# Reshaping a minibinder against ribosomal protein uS10

The binder covers a surface of small ribosomal subunit protein uS10, from Katanobacteria, where a proline-rich loop runs between a helix and strands bearing charged side chains. The binder itself has 73 residues and three helices.

Target sequence: MAKENNNKKDNNNKLRVKLKSYDVGTIDQSTQRIVDVAIRTGAKISGPVPLPTRVEIFSYQRAANNDKRSFEQFERRTHNRIIDILDPTANTIAELSNLKLPTGVGITIKS

Starting binder: GEEEEELIEEMMEFFEELMREPGIGEEEFRRRVFRFLRRLWRRYGDDDDDEIWYNVPVFWEIYRAMERARRRQ

Folding the sequences together gives this model.
Amino acid sequence: MAKENNNKKDNNNKLRVKLKSYDVGTIDQSTQRIVDVAIRTGAKISGPVPLPTRVEIFSYQRAANNDKRSFEQFERRTHNRIIDILDPTANTIAELSNLKLPTGVGITIKS
Amino acid sequence: GEEEEELIEEMMEFFEELMREPGIGEEEFRRRVFRFLRRLWRRYGDDDDDEIWYNVPVFWEIYRAMERARRRQ
């Protein structure tokens, strides 16, 4: 009798797009592409805004016991951008789903 | 968490106000964004000023792109 499992939660007043990348140029290019999609499809935007850059320092040492080894140090910077798309249209969602971003850019979309 | 969401909301308000002001020169735009981010991020983050400078150019590029898009619609 009742066996419907439609778990559609349709509160589409905004989509929050989070971009993550190790490369500033790439993430900024991707940000502009998302902004362009929203504007072309008639949605409104809030942002984009950068979150604080996360810096990770990795220190490695050689496996030698008696060497006066200096550490090898690497820095990895993770950049984040947040874009809110307000009142997205069906075209907005379709174009975002088909959007191709450069390698190395992570995208998360939450509603 | 909730602190991150407050950070995002404050940034969004600032950016919306900035976007309403036409004719902002690049240097003035960068300085206003830098001062705002520096003030805000010290409350919510632990980054130094050099990290903030990495993020300022994206605001300038997007400001220009949005001005261009609004005129061309």
């Amino acid at each position: 009798m009742a066996k419907e499992n439609n778990n559609k939660k349709d509160n589409n007043n905004k989509l929050r797009v989070k971009l993550k990348s190790y490369d500033v140029g790439t993430i900024d290019q991707s940000t502009q592409r998302i902004v362009d999609v929203a504007i072309r499809t008639g949605a409104k935007i809030s942002g984009p805004v950068p979150l604080p850059t996360r810096v990770e320092i990795f220190s490695y040492q050689r496996a030698a016991n008696n060497d006066k080894r200096s550490f090898e140090q690497f820095e990895r910077r993770t950049h984040n951008r947040i874009i809110d798309i307000l009142d997205p249209t069906a075209n907005t969602i379709a174009e975002l789903s088909n959007l191709k971003l450069p390698t190395g850019v992570g995208i998360t979309i939450k509603s | 968490g909730e602190e991150e969401e407050e950070l995002i909301e404050e940034m969004m308000e600032f950016f919306e106000e900035l976007m309403r002001e036409p004719g902002i020169g690049e240097e003035e735009f960068r300085r206003r964004v830098f001062r705002f981010l520096r003030r805000l991020w010290r409350r919510y983050g632990d980054d130094d000023d050099d990290e903030i400078w990495y993020n300022v150019p994206v605001f300038w590029e997007i400001y220009r792109a949005m001005e261009r898009a609004r005129r061309r619609q």

Every structure and every change in binding here is computed, not measured. Each step mutates the running best, at first the starting binder. Mutated residues belong to the binder, and the residues they touch belong to the target.

## 1. Glu5 to Ile

Glu5, in helix 1, forms a salt bridge with the target's Arg16. Could Ile here cost the binder some of its grip?

No, the predicted grip stays about as before, and Glu5 is kept. Ile makes no steady contact, so the bridge seems dispensable.

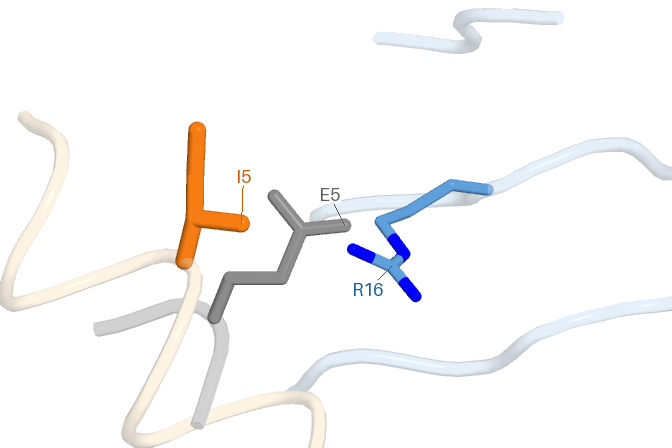
Glu5 to Ile beside Arg16, with the old side chain gray, the new one orange and target residues blue. In every panel, a dashed line is a polar contact in that particular model; the discussion ignores those that don't recur across predictions.

## 2. Met12 to Ser

Met12, in helix 1, rests against Ser46, Val49, Ile82 and Asp84. True or false: Ser would boost affinity.

False; predicted affinity stays roughly level, and Met12 remains. The variant cannot be placed reliably on the target, so this tie deserves caution.

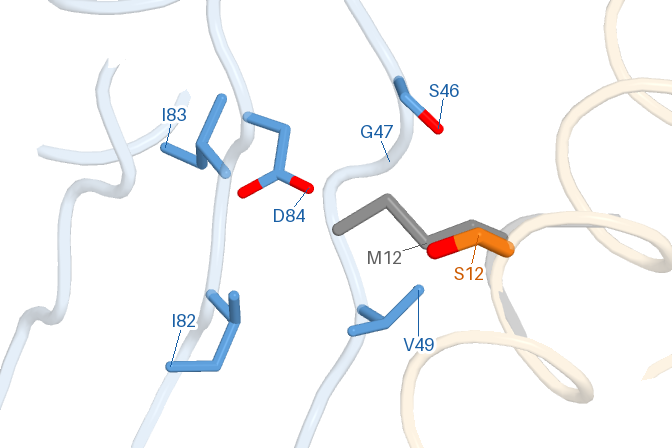
Met12 to Ser, laid onto the earlier design's pose, near Ser46, Val49, Ile82 and Asp84.

## 3. Asp46 to Tyr, Val58 to Phe

Asp46, in a binder loop, has no steady partner, while Val58 in helix 3 touches Asp28. If these mutations were the only difference from the running best, would binding remain the same?

No, it is predicted to increase greatly, and both are carried forward. Tyr46 lies against Pro52, and Phe58 reaches Asp28, Thr31 and Pro48. Aromatic rings pack well on prolines, which may explain the gain, though either mutation could be responsible.

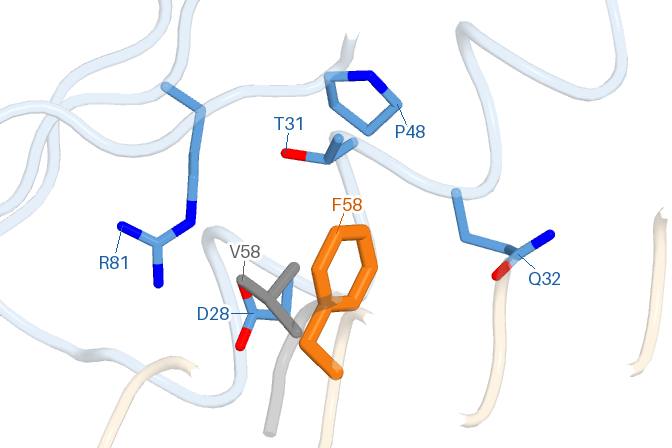
Val58 to Phe among Asp28, Thr31, Gln32, Pro48 and Arg81.

## 4. Met11 to Glu, Phe15 to Leu, Ile62 to Leu

In helix 1, Met11 touches Val49 and Pro50, and Phe15 touches Val49; Ile62 in helix 3 meets Gln32 and Pro48. Could these mutations weaken the binder's grip?

Yes, the modelled grip loosens, and they are dropped. Both leucines still touch the target's loop, but Glu11 finds no steady partner. A charge probably suits this nonpolar patch poorly.

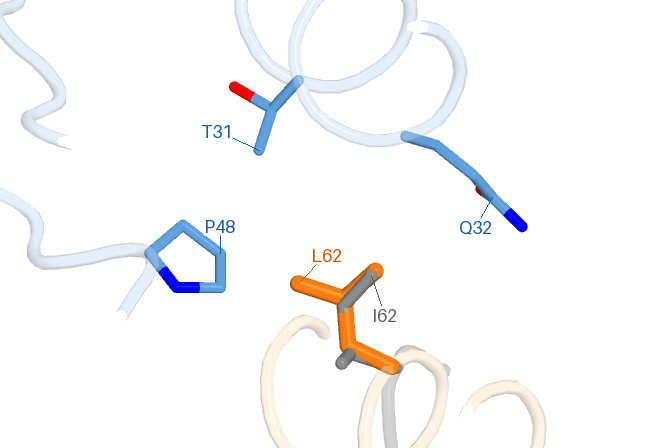
Ile62 to Leu near Thr31, Gln32 and Pro48.

## 5. Ile8 to Val, Trp41 to Gly

Ile8 in helix 1 contacts Leu51 and Ile82, and Trp41 in helix 2 covers Pro50, Leu51 and Pro52. True or false: this pair would boost affinity.

False; computed affinity goes down, and neither is kept. Val8 holds only Ile82 and Gly41 has no lasting contact, so lost nonpolar packing is the likely cost.

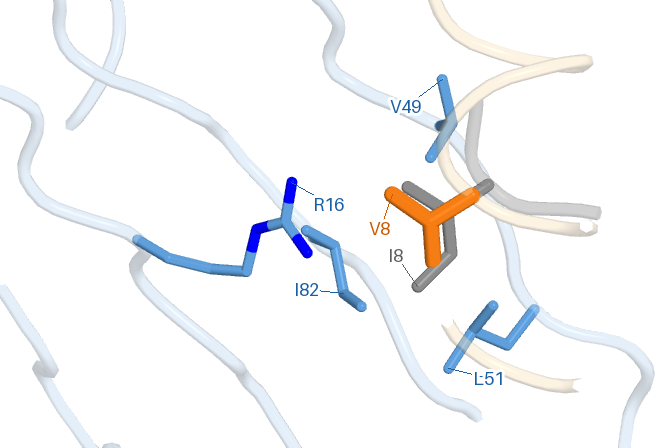
Ile8 to Val near Arg16, Val49, Leu51 and Ile82.

## 6. Glu4 to Leu, Glu5 to Met, Phe59 to Gly

Glu4 in helix 1 touches Leu51, Glu5 pairs with Arg16, and Phe59 in helix 3 spans Pro48, Val49 and Pro50. With just these changes, would binding remain the same?

No, it is predicted to fall sharply, and the running best stands. No dependable pose emerges. Since Glu5 seemed dispensable earlier, suspicion falls mainly on Gly59, which removes a ring and may destabilize its helix.

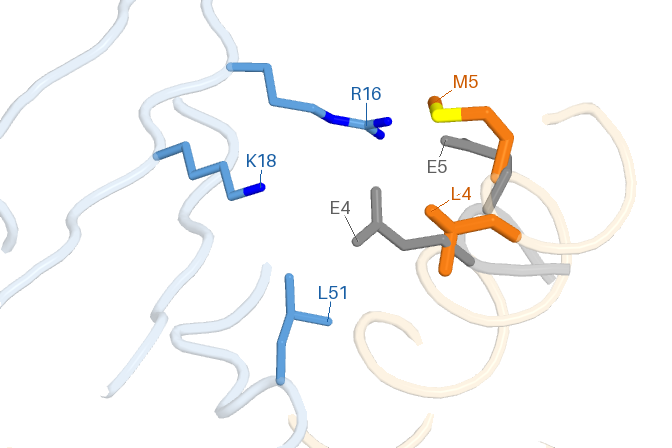
Glu4 to Leu and Glu5 to Met near Arg16, Lys18 and Leu51.

## 7. Trp41 to Tyr

Trp41 lies across the target's Pro50, Leu51 and Pro52. Could Tyr cost the binder some of its grip?

No, the predicted grip tightens, and Tyr41 joins the running best. It stays against Pro52 and hydrogen-bonds to the backbone of Pro50, probably benefiting from having both a ring and a hydroxyl. The binder's Phe15 and Leu37 also settle onto Pro50, and its Asp48 pairs with Arg77.

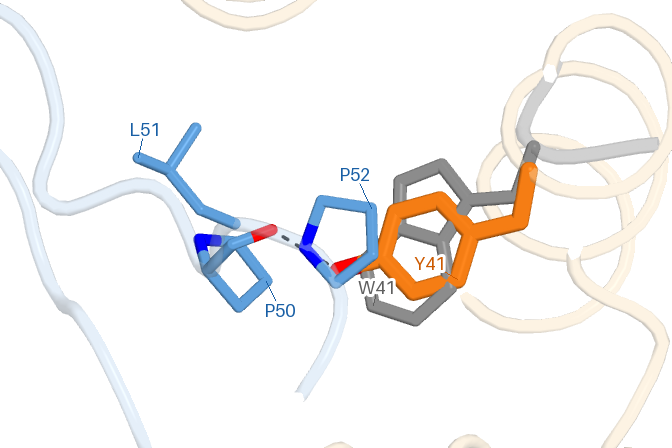
Trp41 to Tyr beside Pro50, Leu51 and Pro52.

## 8. Glu5 to Tyr, Glu51 to Met

Glu5 pairs with Arg16, and Glu51 in helix 3 hydrogen-bonds to Thr53. True or false: these mutations would raise affinity.

False; predicted affinity goes down, and both are discarded. Tyr5 only grazes Arg16, which pairs with the binder's Glu9 instead. Met51 touches Thr53 without the hydrogen bond, plausibly the greater loss.

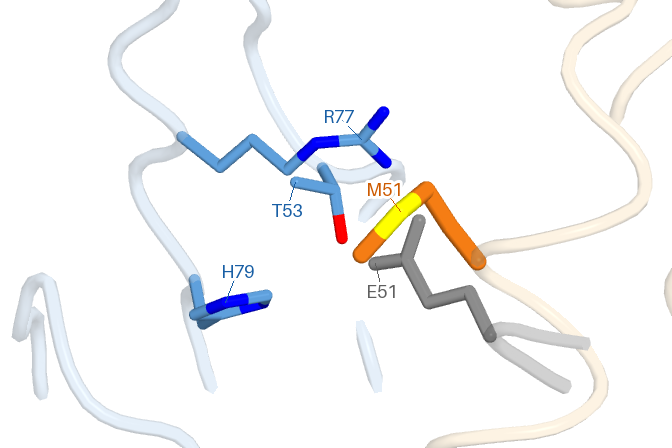
Glu51 to Met near Thr53, Arg77 and His79.

## 9. Glu4 to Ile, Ile8 to Asp

Glu4 brushes Lys18 and Leu51, while Ile8 sits against Leu51 and Ile82. If only these two changed, would binding remain the same?

No, computed binding drops steeply, and the pair is set aside. Ile4 reaches Leu51, but Asp8 makes no steady contact, and the binder's Met12 loses Ile82. A carboxylate is probably a poor partner for these hydrocarbon side chains.

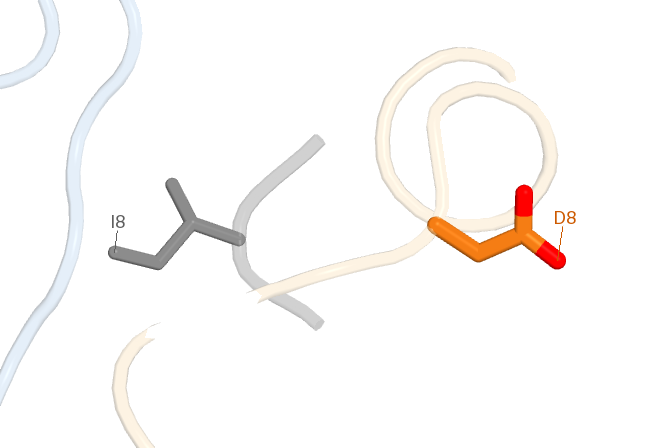
Ile8 to Asp, with the old binder laid onto the new pose and no target residue close enough to draw.

## 10. Leu7 to Ile, Phe59 to Val

Leu7 in helix 1 touches Pro52, and Phe59 covers Pro48 through Pro50. Could these mutations loosen the grip?

Yes, the model has it loosening, so neither stays. Ile7 merely skims Leu51 and Pro52, and Val59 hardly reaches Pro48. Being hydrophobic is apparently insufficient without the right reach and shape.

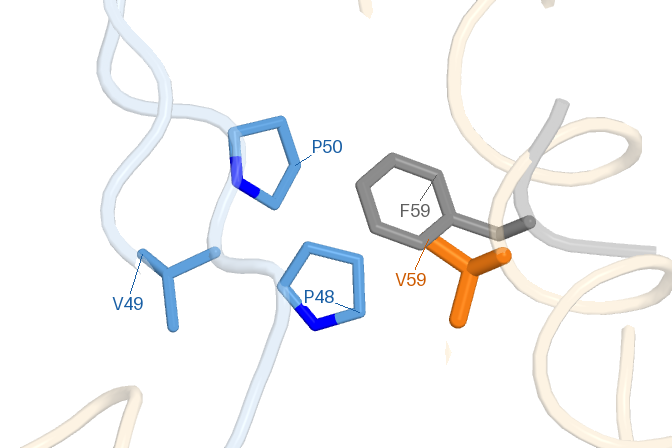
Phe59 to Val beside Pro48, Val49 and Pro50.

## 11. Met12 to Glu, Phe15 to Ile

Met12 now nestles among Ser46, Gly47, Val49 and Ile82 through Asp84; Phe15 touches Val49 and Pro50. True or false: this pair would boost affinity.

False; predicted affinity falls a long way, and the running best holds. Glu12 keeps Ser46 but sits near the target's Asp84, while Ile15 touches only Gly47. Charge repulsion and lost packing may both contribute.

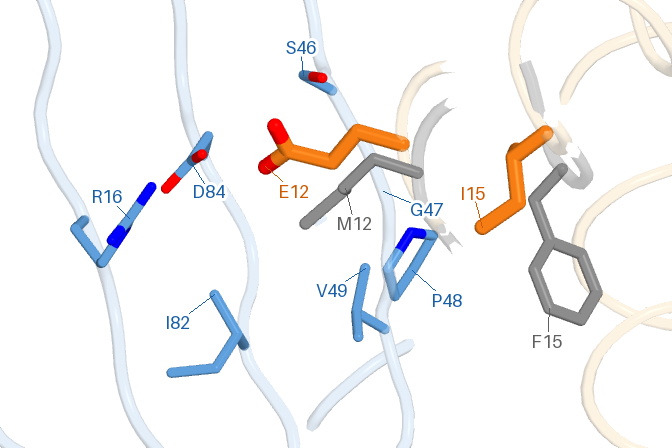
Met12 to Glu and Phe15 to Ile near Ser46, Gly47, Val49, Ile82 and Asp84.

## 12. Phe15 to Asn, Leu37 to Met, Phe58 to Tyr

Phe15 and helix 2's Leu37 share Pro50, while Phe58 meets Asp28, Thr31 and Gln32. With these differences alone, would binding remain the same?

No, it is expected to decrease, and all are dropped. Asn15 hydrogen-bonds to Gly47's backbone but leaves Pro50, which Met37 scarcely touches. Tyr58 contacts Asp28, Thr31 and Pro48. Uncovering Pro50 may outweigh the new bond.

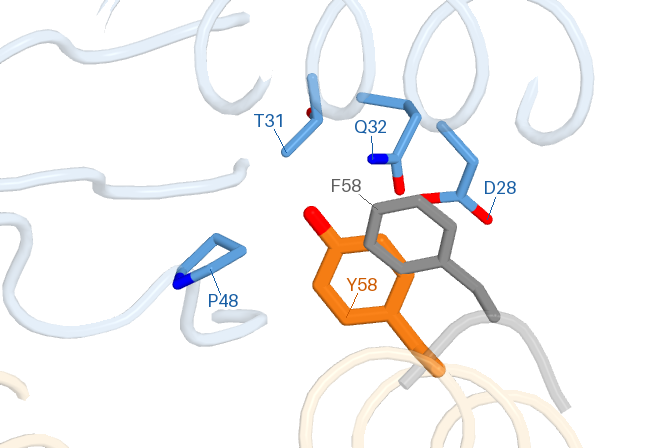
Phe58 to Tyr among Asp28, Thr31, Gln32 and Pro48.

## 13. Glu4 to Tyr, Met12 to Arg, Tyr41 to Met

Glu4 grazes Lys18 and Leu51, Met12 lies between Val49 and the strands, and Tyr41 bonds to Pro50's backbone. Could these mutations cost some grip?

Yes, the predicted grip loosens severely, and none is kept. Without a trustworthy pose the cause is uncertain, though Met41 lacks the hydroxyl and Arg12 puts a bulky charge by nonpolar residues.

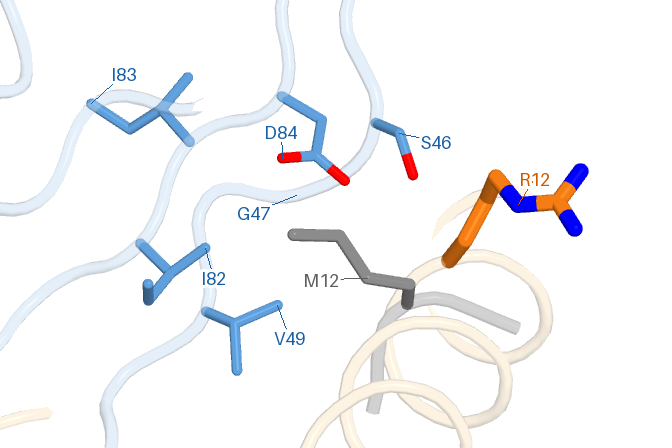
Met12 to Arg near Ser46, Gly47, Val49, Ile82 and Asp84.

## 14. Met11 to Leu, Arg30 to Leu, Glu51 to Asp

Met11 touches Val49 through Leu51, Arg30 in helix 2 has no steady partner, and Glu51 bonds to Thr53. True or false: these mutations would boost affinity.

True, predicted affinity goes up, and all three enter the running best. Leu11 touches only Val49, and Leu30 still has no partner. Asp51 keeps the Thr53 bond and adds a salt bridge with Arg77, a plausible but unisolated source of the gain.

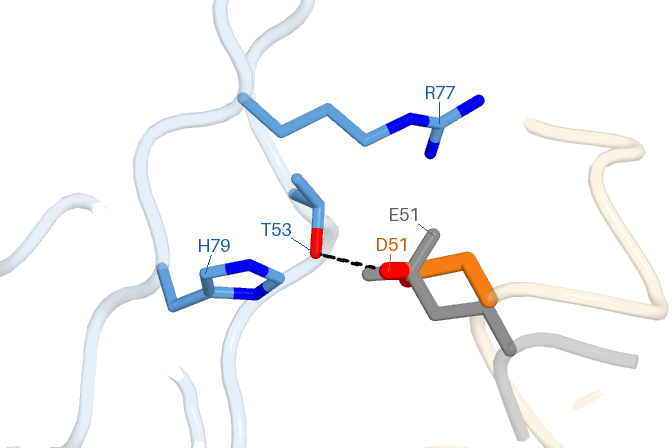
Glu51 to Asp near Thr53, Arg77 and His79.

## 15. Leu11 to Lys, Glu16 to Tyr

Leu11 rests on Val49, and Glu16 in helix 1 hydrogen-bonds to the target's Ser46. If these were the only changes, would binding remain the same?

No, modelled binding decreases greatly, and both are abandoned. The variant's placement is uncertain. As with Glu11 earlier, a charge beside Val49 may be to blame, though replacing Glu16 could matter too.

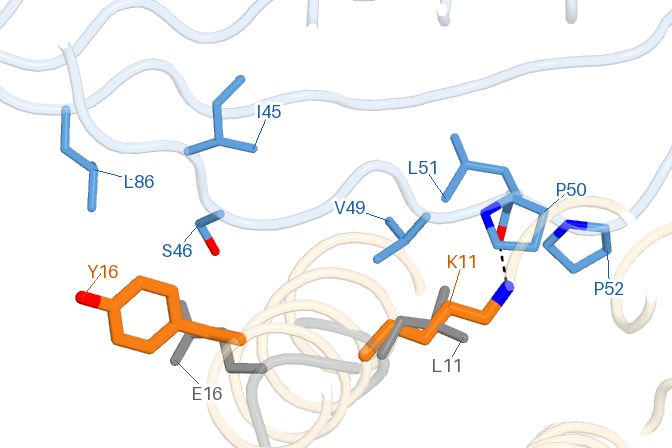
Leu11 to Lys and Glu16 to Tyr near Ser46, Val49, Pro50 and Leu51.

## 16. Tyr41 to Phe, Phe58 to Leu

Tyr41 bonds to Pro50's backbone and touches Pro52; Phe58 meets Asp28 and Thr31. Could this pair cost the binder some grip?

Yes, the computed grip slackens, and the running best is unchanged. Phe41 covers Pro50 through Pro52 but cannot make the hydrogen bond. Leu58 keeps its partners and adds Gln32. The missing hydroxyl is a likely cause, as is the missing ring at position 58.

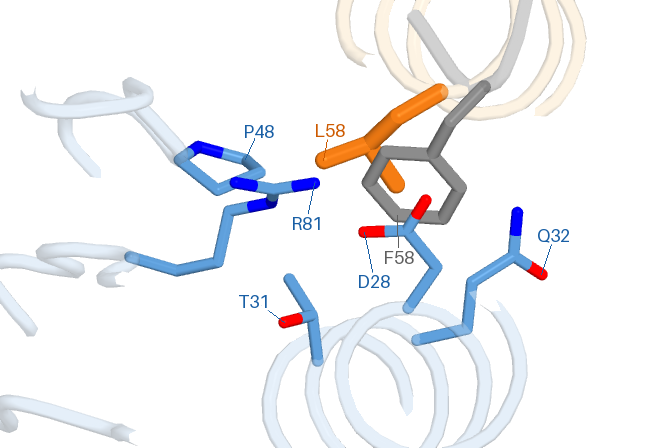
Phe58 to Leu among Asp28, Thr31, Gln32, Pro48 and Arg81.

## 17. Leu7 to Phe, Phe58 to Met

Leu7 touches Pro52, and Phe58 leans on the target's helix at Asp28 and Thr31. True or false: these mutations would improve affinity.

False; predicted affinity plunges, and neither is retained. Phe7 adds Leu51 and Met58 adds Gln32, while the binder's Glu4 loses a salt bridge with Lys18. These contacts do not explain so large a drop.

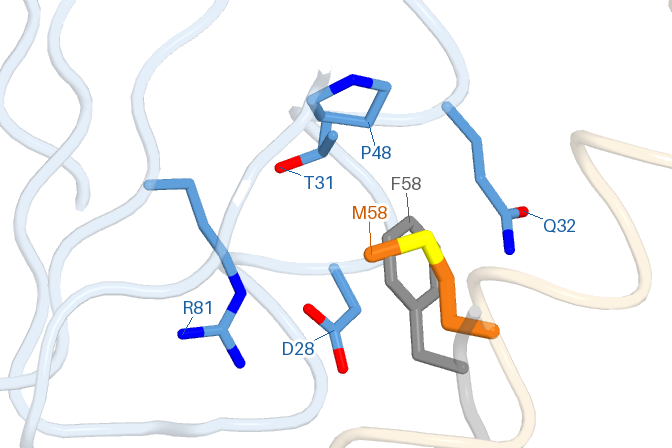
Phe58 to Met among Asp28, Thr31, Gln32, Pro48 and Arg81.

## 18. Tyr54 to Arg, Ile62 to Leu

In helix 3, Tyr54 just brushes Val24, and Ile62 touches Pro48. With only these differences, would binding remain the same?

No, it is predicted to increase, and both are carried forward. Leu62 keeps Pro48, while Arg54 sits near the like-charged Arg77, which should be unfavorable. The gain may be indirect, since the binder's Asn55 now hydrogen-bonds to Thr53 and His79 and touches Arg81.

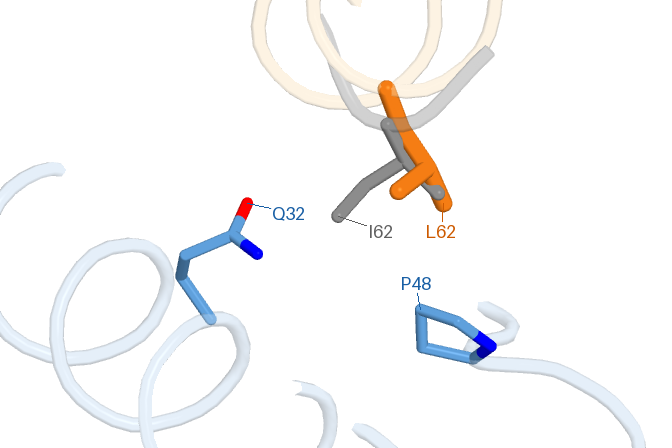
Ile62 to Leu near Gln32 and Pro48.

## 19. Leu7 to Met, Trp53 to Arg

Leu7 rests on Pro52, and the binder's Trp53, in helix 3, has no steady partner. Could these mutations weaken the grip?

No, the predicted grip stays much as before, and the running best is retained. Met7 preserves the Pro52 contact and Arg53 finds no partner, which probably explains the tie.

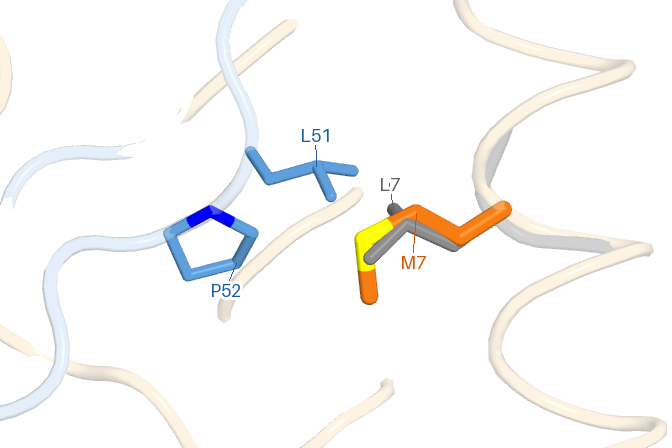
Leu7 to Met beside Leu51 and Pro52.

## What this target wants from a binder

The best design overall comes from step 18 and is predicted to bind far better than the start, with a confidently modelled interface.

Final binder: GEEEEELIEELMEFFEELMREPGIGEEEFLRRVFRFLRRLYRRYGYDDDDDIWRNVPFFWELYRAMERARRRQ

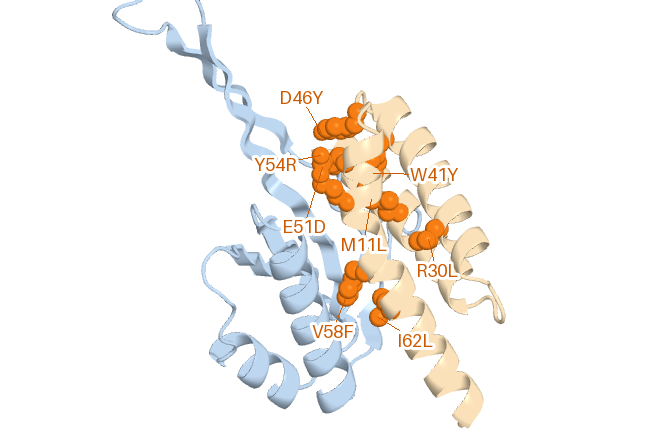
The final complex, with the target pale blue, the binder pale orange and side chains that differ from the start as orange spheres.

The predictions favor nonpolar cover for the target's loop from Pro48 to Pro52. The binder supplies rings at Phe15, Tyr46 and Phe59, and aliphatic chains at Leu7 (or Met), Leu11, Leu37 and Leu62. Ile8 and Met12 extend this cover to the target's Ile82, and Phe58 lies against its helix. The best-isolated gain is Tyr41, which combines packing with a backbone hydrogen bond.

Beside this patch, the predictions favor polar partners: the binder's Asp48 and Asp51 for Arg77, and its Asp51 and Asn55 for Thr53. The bridge from Glu5 to Arg16 appears less important.

They disfavor charges at binder positions 8, 11 and 12, small side chains at 41 and 59, and replacing Phe15 or Phe58. Those warnings all come from combined mutations, so each position's share of the blame remains an inference.